# An antibody Fv against a Flavobacterium toxin

The surface covered by this binder consists mostly of two helical stretches of a toxin from Flavobacterium, together with a short strand near the start of the chain. Aromatic and aliphatic side chains lie there among polar and acidic ones. The binder is an antibody Fv, made of paired heavy-chain and light-chain variable domains.

Target sequence: MKYRITEAAYNDLSDIYLYTFQNWSENQASKYFESIIEEIQLFSENPEKAKPMPKVGADFFYFRALSHYVFFKKNRETIEVVRILHKMMDFSQHLE

Starting binder: VH: QVQLQESGPGLVKPSETLSLTCTVSGFISSKNFWHWVRQAPGKGLEWLGVIQSEENTKYNTPFTSRLTISVDTSKNQFSLKLSSVTAADTAVYYCARARIHGIDHWGQGTLVTVSS VL: EIVLTQSPDFQSVTPKEKVTITCRASQSVGIFLHWYQQKPDQSPKLLIKHATELVSGIPSRFSGSGSGTDFTLTINSLEAEDAATYYCQQSRGGTSTFGQGTKLEIK

Folding the sequences together gives this model.
Amino acid sequence: MKYRITEAAYNDLSDIYLYTFQNWSENQASKYFESIIEEIQLFSENPEKAKPMPKVGADFFYFRALSHYVFFKKNRETIEVVRILHKMMDFSQHLE
Amino acid sequence: QVQLQESGPGLVKPSETLSLTCTVSGFISSKNFWHWVRQAPGKGLEWLGVIQSEENTKYNTPFTSRLTISVDTSKNQFSLKLSSVTAADTAVYYCARARIHGIDHWGQGTLVTVSS
Amino acid sequence: EIVLTQSPDFQSVTPKEKVTITCRASQSVGIFLHWYQQKPDQSPKLLIKHATELVSGIPSRFSGSGSGTDFTLTINSLEAEDAATYYCQQSRGGTSTFGQGTKLEIK
């Protein structure tokens, strides 16, 4: 199935990219970004492998990509990535 | 919502400098990448360059000696200057925005003609 | 410089058929390949980013595939409104190039 990324999730991706760029290199930023996108693509093909978040909603799920958690809503034909948060964050405050 | 509008002279004489400004109706953010792209009549798209900040500007190789892209965040504008123009520089010039890499917002484009 | 070569340059197609446009990069661009649609006298419109990501508001009949050097844009059931010129664009390393374009016409 296909995937889309919300404005909020793209803000998260932009922050990750610029942080990595500033602290390491543009090449490292591109590799980290590419890895996250590849995981999103893989889970769009196998969304059943993601963990459910029933307290957020019946159609909400998450998985880990490198040092981040990717949160998505499953629709009939797509997944919609809603947030991408660092594993050390309290993500209950960022998902509303 | 980001909106972009190009402005500048539509006619430039050969050997002079083509100067365009893009006004951004939303915020110019350092999280965004601000592009210039042109299209000669009946031809394809040609990428000119990008600015994220004054310290992070990149140009297409054929233009490195003639092209300057700058940003003025206080005016929500970024600009293009192309020196020593010839008739080959006649094109529609687009300013555009990318969050990271994909250009998701484009200006309407402005035709610049290089002619005597 | 990374050169992008699209195929075909031009294609005349029947509505409701599947259309495939290819883009080949002269060296690997990873996933940093994007697809645009441009109609006459209009600005380009982003369709697909990062090879496979469908942009919000773009119909699901559009899809992208590939990585590295070989990329494909697919329109699974062509509609009359899809008559346009299509461009690929690479953004590896923060610089960019465009393919030469592929013009689609409806029979």

Residues are numbered sequentially along each chain, without a standard antibody scheme. Every binding outcome here is computed from a predicted structure, and neither is measured.

In the starting model, heavy-chain Ile100 of CDR-H3 rests against target Tyr10, Leu13, Ser14, Tyr17 and Phe33. CDR-L1 covers the area around target Phe33, while CDR-L2 reaches Tyr10 and the strand. Each design is made from, and compared with, the best so far, called the reference.

## Design 1: light-chain E53Q

Light-chain Glu53, in CDR-L2, touches target Tyr3, Ile5 and Tyr10, with hydrogen bonds to both tyrosines. For the E53Q variant, the predicted affinity improves greatly.

Gln53 keeps only the packing against target Tyr3. Elsewhere, light-chain Gly94 gains a backbone hydrogen bond to target Glu26, and heavy-chain Lys31 loses one to target Ser14. These contacts do not readily explain the gain, although a neutral amide may cost less to bury than a carboxylate. E53Q is carried forward in the new reference.

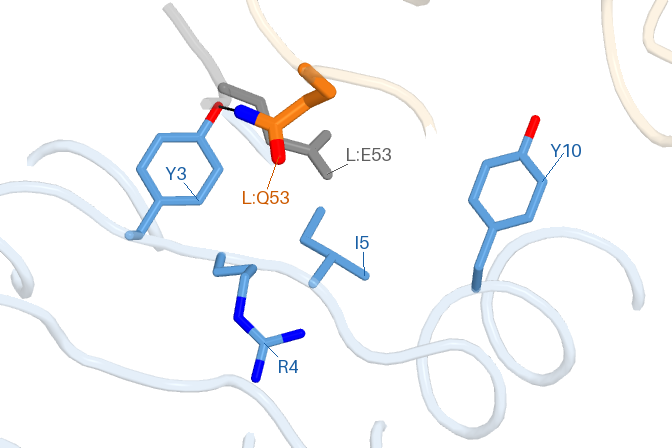
Light-chain E53Q, with the old side chain in gray, the new one in orange and target Tyr3, Arg4, Ile5 and Tyr10 in blue. Throughout, dashed lines are the polar contacts of just the one model drawn; only those that persist from model to model count as bonds in the text.

## Design 2: heavy-chain R99N+H101L

In CDR-H3, Arg99 forms a salt bridge with target Glu7, lies against Tyr10 and hydrogen bonds to Asn11. Heavy-chain His101 hydrogen bonds to target Tyr17 and Glu26. Swapped into the reference, R99N+H101L severely impairs predicted binding.

Asn99 only grazes target Asn11 and Ser14, and heavy-chain Leu101 rests on target Tyr10. The lost polar contacts are a plausible cause, but the two edits cannot be judged separately. Neither is kept.

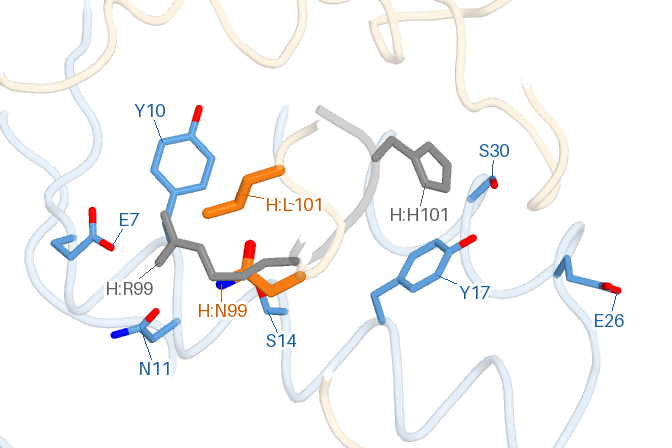
Heavy-chain R99N+H101L among target residues including Glu7, Tyr10, Asn11, Tyr17 and Glu26.

## Design 3: light-chain F32L

Light-chain Phe32, in CDR-L1, lies across target Ser30, Phe33 and Glu34. Set beside the reference, the F32L variant is predicted to bind far more weakly.

The binder cannot be placed reliably, so its new contacts are unknown. Leucine is hydrophobic too, which suggests that the ring's size or flatness matters. Phe32 stays.

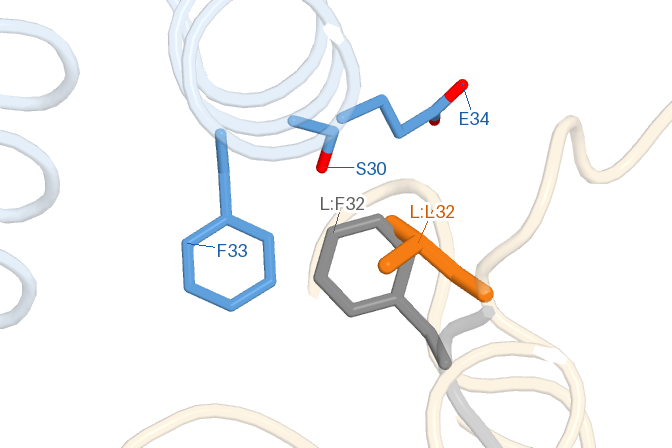
Light-chain F32L with target Ser30, Phe33 and Glu34.

## Design 4: light-chain G94S

Light-chain Gly94, in CDR-L3, makes a backbone hydrogen bond to target Glu26. Against the reference, G94S roughly ties on predicted affinity.

Ser94 has no consistent partner, while light-chain Arg92 gains a hydrogen bond to target Asn27 and contact with Ser30. The lost bond may be minor, or these gains may offset it. The reference is unchanged.

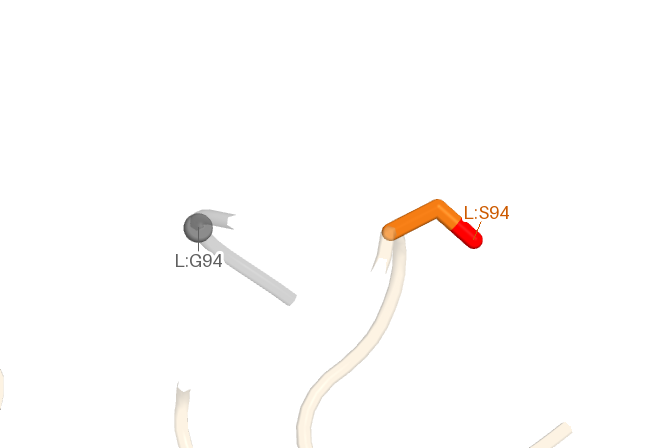
Light-chain G94S, with the old binder laid onto the new pose and no target residue near enough to draw.

## Design 5: light-chain K49A

Light-chain Lys49 is a framework residue that leans on target Tyr10. If you make K49A, predicted binding stays about where it is.

Alanine makes no lasting contact with the target, so the lysine's packing probably contributes little. The edit is not adopted.

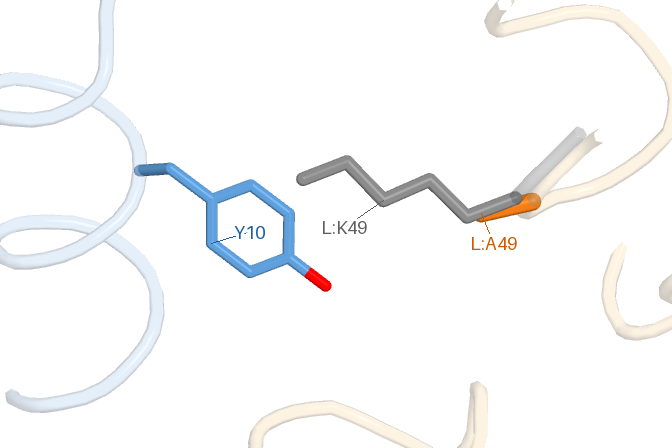
Light-chain K49A beside target Tyr10.

## Design 6: heavy-chain S30D

Heavy-chain Ser30, in CDR-H1, just brushes target Leu18. For the S30D variant, the computed affinity holds about steady.

Asp30 skims target Leu18 and Gln22. At this rim position the added charge can probably remain in water. The reference keeps serine.

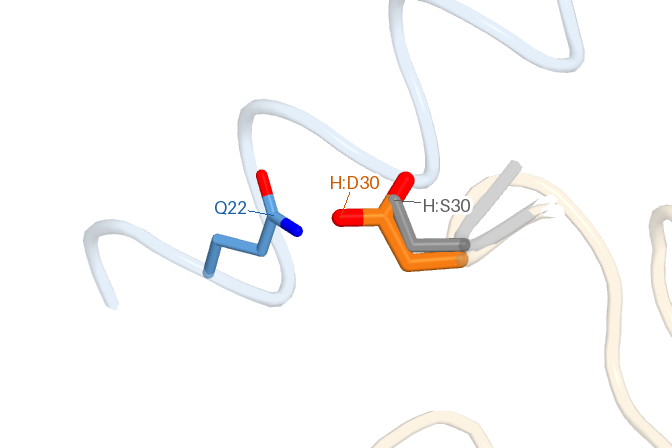
Heavy-chain S30D near target Gln22.

## Design 7: light-chain F32N

This edit puts a small amide in place of the light-chain ring that contacts target Ser30, Phe33 and Glu34. Introduced into the reference, F32N sharply impairs modelled binding.

As with leucine, no trustworthy arrangement of the complex emerges. Both a polar and an aliphatic replacement do poorly, pointing to a need for the broad aromatic face. The edit is dropped.

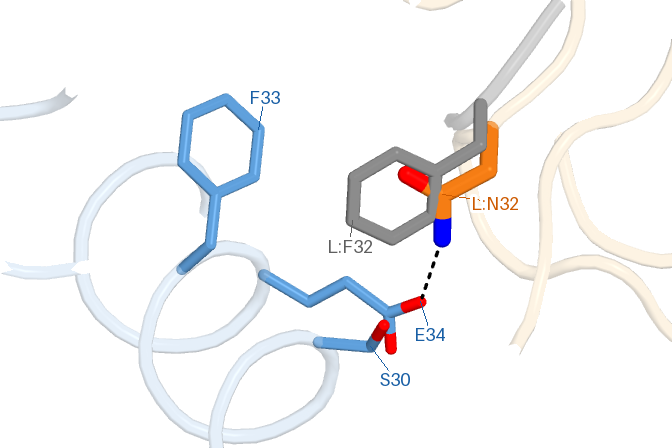
Light-chain F32N with target Ser30, Phe33 and Glu34.

## Design 8: light-chain G30N

Light-chain Gly30, in CDR-L1, makes only glancing contact with target Glu34. Compared with the reference, the G30N variant is expected to bind much more weakly.

Asn30 now presses against target Glu34. Heavy-chain Phe33 gains contact with target Leu18, and heavy-chain Arg99 leaves target Tyr10. A side chain here may crowd the helix or disturb a loop shape that glycine allows, so an added contact need not help. Glycine is retained.

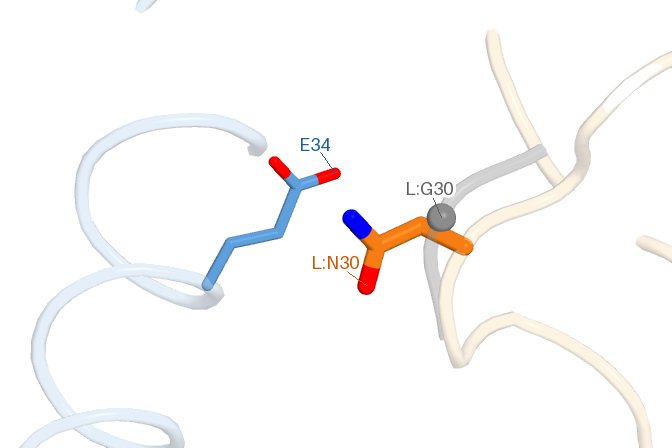
Light-chain G30N beside target Glu34.

## Design 9: heavy-chain R99Y

Heavy-chain Arg99, which engages target Glu7, Tyr10 and Asn11, now changes alone. Against the reference, R99Y loses heavily on predicted affinity.

Tyr99 lies against target Asn11 and Ser14 but cannot form a salt bridge. Its neighbour, heavy-chain Ile100, loses contact with target Tyr10 and Phe33, although some packing is gained elsewhere. A long, flexible cation probably suits this acidic area better than a rigid ring. Arg99 stays.

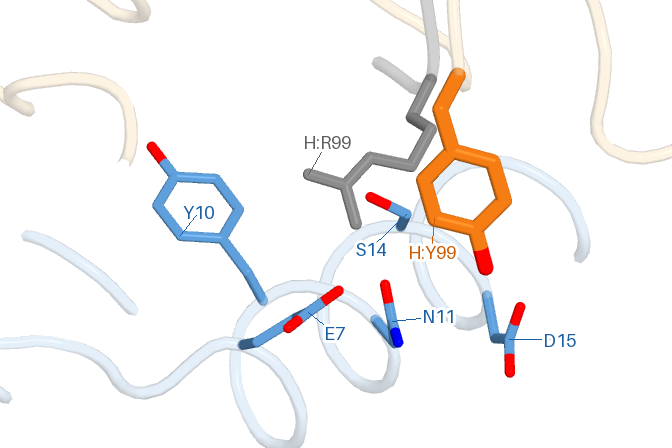
Heavy-chain R99Y with target Glu7, Tyr10, Asn11, Ser14 and Asp15.

## Design 10: light-chain G30D+I31L

In CDR-L1, Gly30 scarcely reaches target Glu34, while light-chain Ile31 sits against target Phe33 and Ile37. If you make G30D+I31L, predicted binding goes down steeply.

The binder shifts on the target. Its Asp30 brings a negative charge up against target Glu34, and its Leu31 touches only target Ile37. Repulsion may add to the cost of losing glycine seen with G30N, though the leucine's share is unknown. Both edits are discarded.

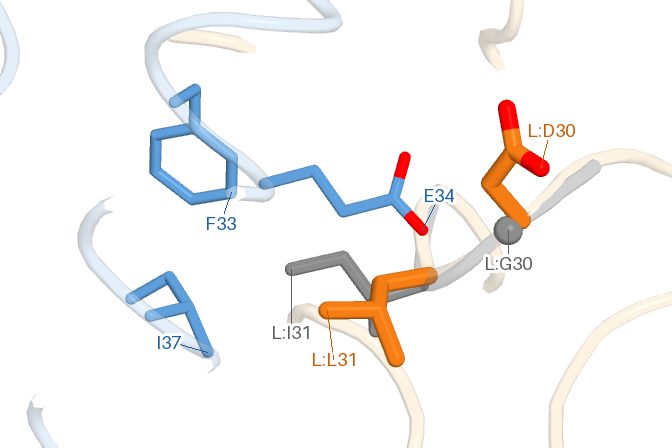
Light-chain G30D+I31L with target Phe33, Glu34 and Ile37.

## Design 11: light-chain G94W

Tryptophan replaces light-chain Gly94, the backbone hydrogen-bond partner of target Glu26. For the G94W variant, the predicted affinity declines sharply.

Trp94 contacts target Phe21 and Glu26. Heavy-chain Arg99 leaves target Tyr10 and moves its salt bridge from Glu7 to Asp15. Since serine is tolerated without the backbone bond, bulk is the likelier problem, perhaps by altering how the Fv sits. The reference stands.

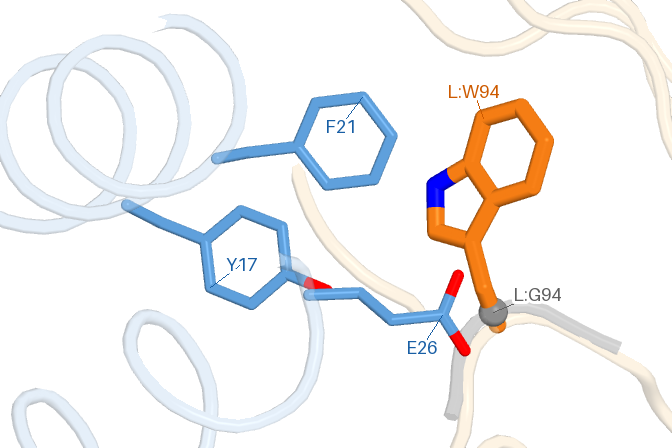
Light-chain G94W with target Tyr17, Phe21 and Glu26.

## Design 12: light-chain T95P

Light-chain Thr95, in CDR-L3, has no regular contact with the target. Swapped into the reference, T95P boosts predicted binding.

Pro95 has none either, but contacts change elsewhere. Light-chain Arg92 gains a hydrogen bond to target Asn27, heavy-chain Phe33 meets target Leu18, and heavy-chain Arg99 trades target Glu7 for Asp15. Heavy-chain Ile100 loses target Tyr10, and light-chain Gly94 loses its bond to target Glu26. Proline restricts the backbone, so it may act indirectly by holding the loop in a useful shape. The reference now carries light-chain E53Q+T95P.

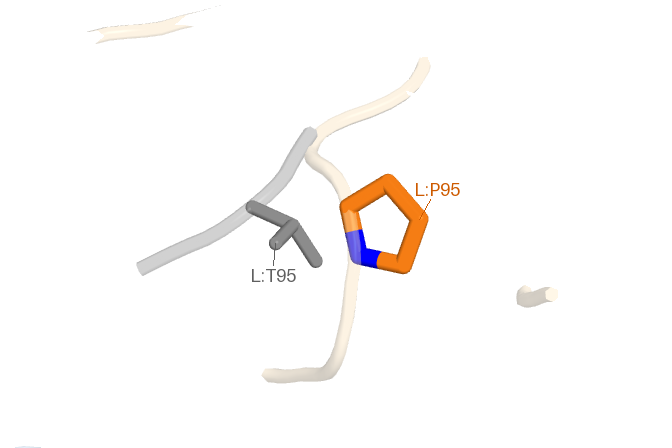
Light-chain T95P, with no target residue close enough to be shown.

## Design 13: light-chain K49W

Light-chain Lys49 still rests on target Tyr10. Relative to the reference, the K49W variant is predicted to bind more weakly.

Trp49 touches the same tyrosine. In the heavy chain, Arg99 returns from target Asp15 to Glu7, Ile100 regains target Tyr10, and Phe33 reaches target Tyr17. These contacts leave the decline unexplained, but alanine's tolerance suggests that room is limited for a large ring. Lysine remains.

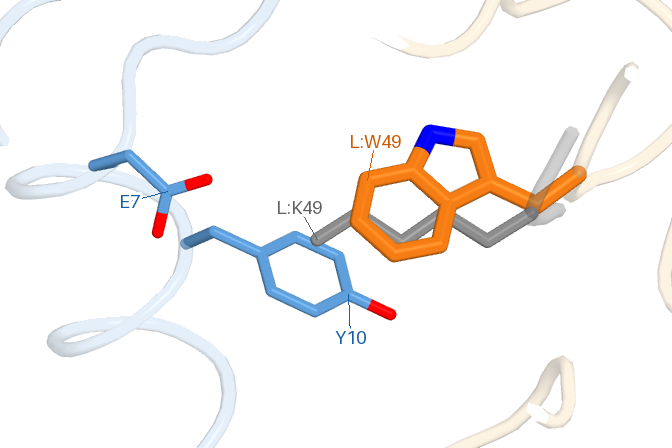
Light-chain K49W with target Glu7 and Tyr10.

## Design 14: light-chain F32K+R92N

Light-chain Phe32 covers target Ser30, Phe33 and Glu34. Light-chain Arg92, in CDR-L3, hydrogen bonds to target Asn27, touches Ser30 and forms a salt bridge with Glu34. Against the reference, F32K+R92N loses by a wide margin on computed affinity.

Lys32 contacts only target Ser30, to which it hydrogen bonds, and light-chain Asn92 hardly reaches target Glu34. Earlier edits at position 32 suggest that losing the ring could be enough, so the cost of losing the arginine is unresolved. Neither edit is carried forward.

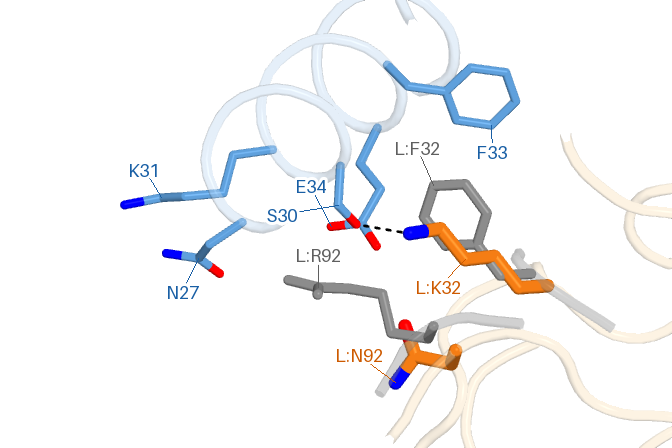
Light-chain F32K+R92N with target Asn27, Ser30, Lys31, Phe33 and Glu34.

## Design 15: heavy-chain S30N

Heavy-chain Ser30 lightly touches target Leu18 and Gln22 in the current reference. If you make S30N, modelled binding essentially stays put.

Asn30 makes the same faint contacts. Like aspartate, it probably remains exposed at a tolerant edge. The reference does not change.

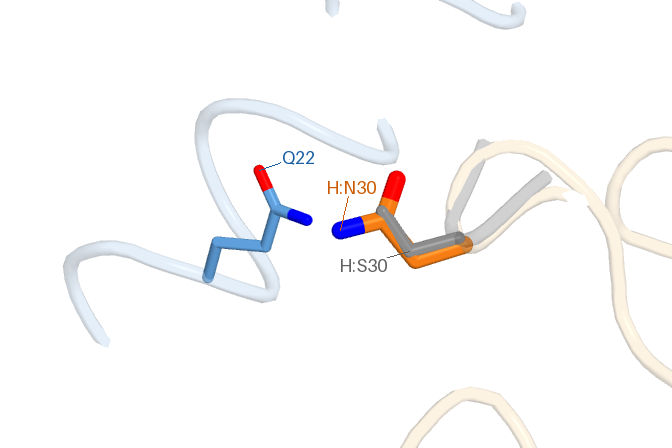
Heavy-chain S30N near target Gln22.

## Design 16: heavy-chain H101G + light-chain I31Y

Heavy-chain His101 lies against target Tyr17 and hydrogen bonds to it, while light-chain Ile31 contacts target Phe33 and Ile37. For the H101G+I31Y variant, the predicted affinity improves.

Gly101 makes no persistent contact, and light-chain Tyr31 spans target Ile37 and Glu38. In the heavy chain, Phe33 picks up target Tyr17, Ile100 regains target Tyr10, and Arg99 switches from target Asp15 to Glu7. Tyrosine may extend coverage along the helix, and glycine may let CDR-H3 settle, but neither edit is tested alone. Both are kept.

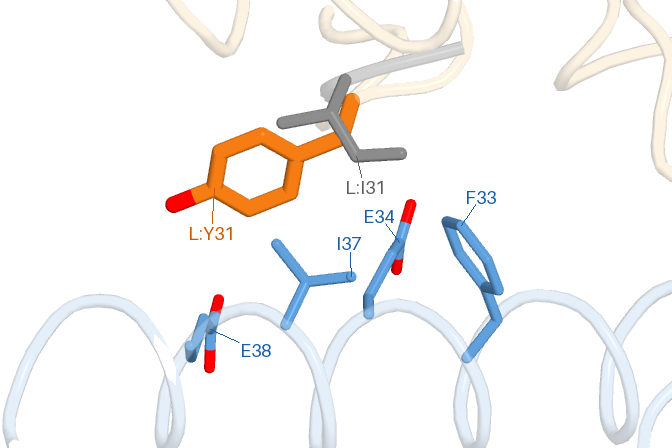
Light-chain I31Y with target Phe33, Glu34, Ile37 and Glu38.

## The resulting binder

Design 16 is the best overall, combining light-chain I31Y+E53Q+T95P with heavy-chain H101G. It is predicted to bind far better than the starting design, and its interface is modelled with confidence.

Final binder: VH: QVQLQESGPGLVKPSETLSLTCTVSGFISSKNFWHWVRQAPGKGLEWLGVIQSEENTKYNTPFTSRLTISVDTSKNQFSLKLSSVTAADTAVYYCARARIGGIDHWGQGTLVTVSS VL: EIVLTQSPDFQSVTPKEKVTITCRASQSVGYFLHWYQQKPDQSPKLLIKHATQLVSGIPSRFSGSGSGTDFTLTINSLEAEDAATYYCQQSRGGPSTFGQGTKLEIK

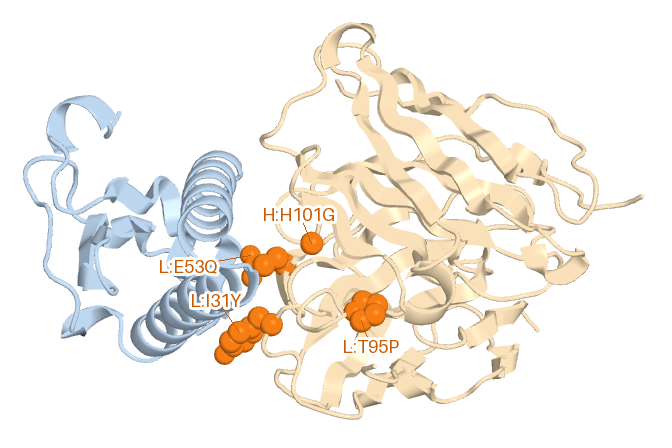
The whole final complex, with the target in pale blue, the binder in pale orange and side chains that differ from the start as orange spheres.

## What this target wants from a binder

The predictions favor hydrophobic cover over target Tyr10, Tyr17 and Phe33. Light-chain position 32 is best served by phenylalanine, since every design replacing it does much worse. Heavy-chain Ile100 and light-chain His50 also occupy this core, and heavy-chain Phe33 covers target Tyr17, Leu18 and Phe21, though no edit tests these three.

Around the core, the models favor arginine at heavy-chain 99, within reach of target Glu7 or Asp15, and neutral glutamine over glutamate at light-chain 53, beside the strand. Light-chain Arg92 pairs with target Glu34 and heavy-chain Lys58 with target Glu26, but their individual worth is unknown. Proline is favored at light-chain 95, probably for loop shape, as is the combination of light-chain Tyr31 with heavy-chain Gly101.

The predictions argue against replacing light-chain Gly30 next to target Glu34, and against tryptophan at light-chain 49 or 94. Alanine at light-chain 49, serine at light-chain 94 and small polar replacements at heavy-chain 30 are tolerated, but bring no predicted gain in binding.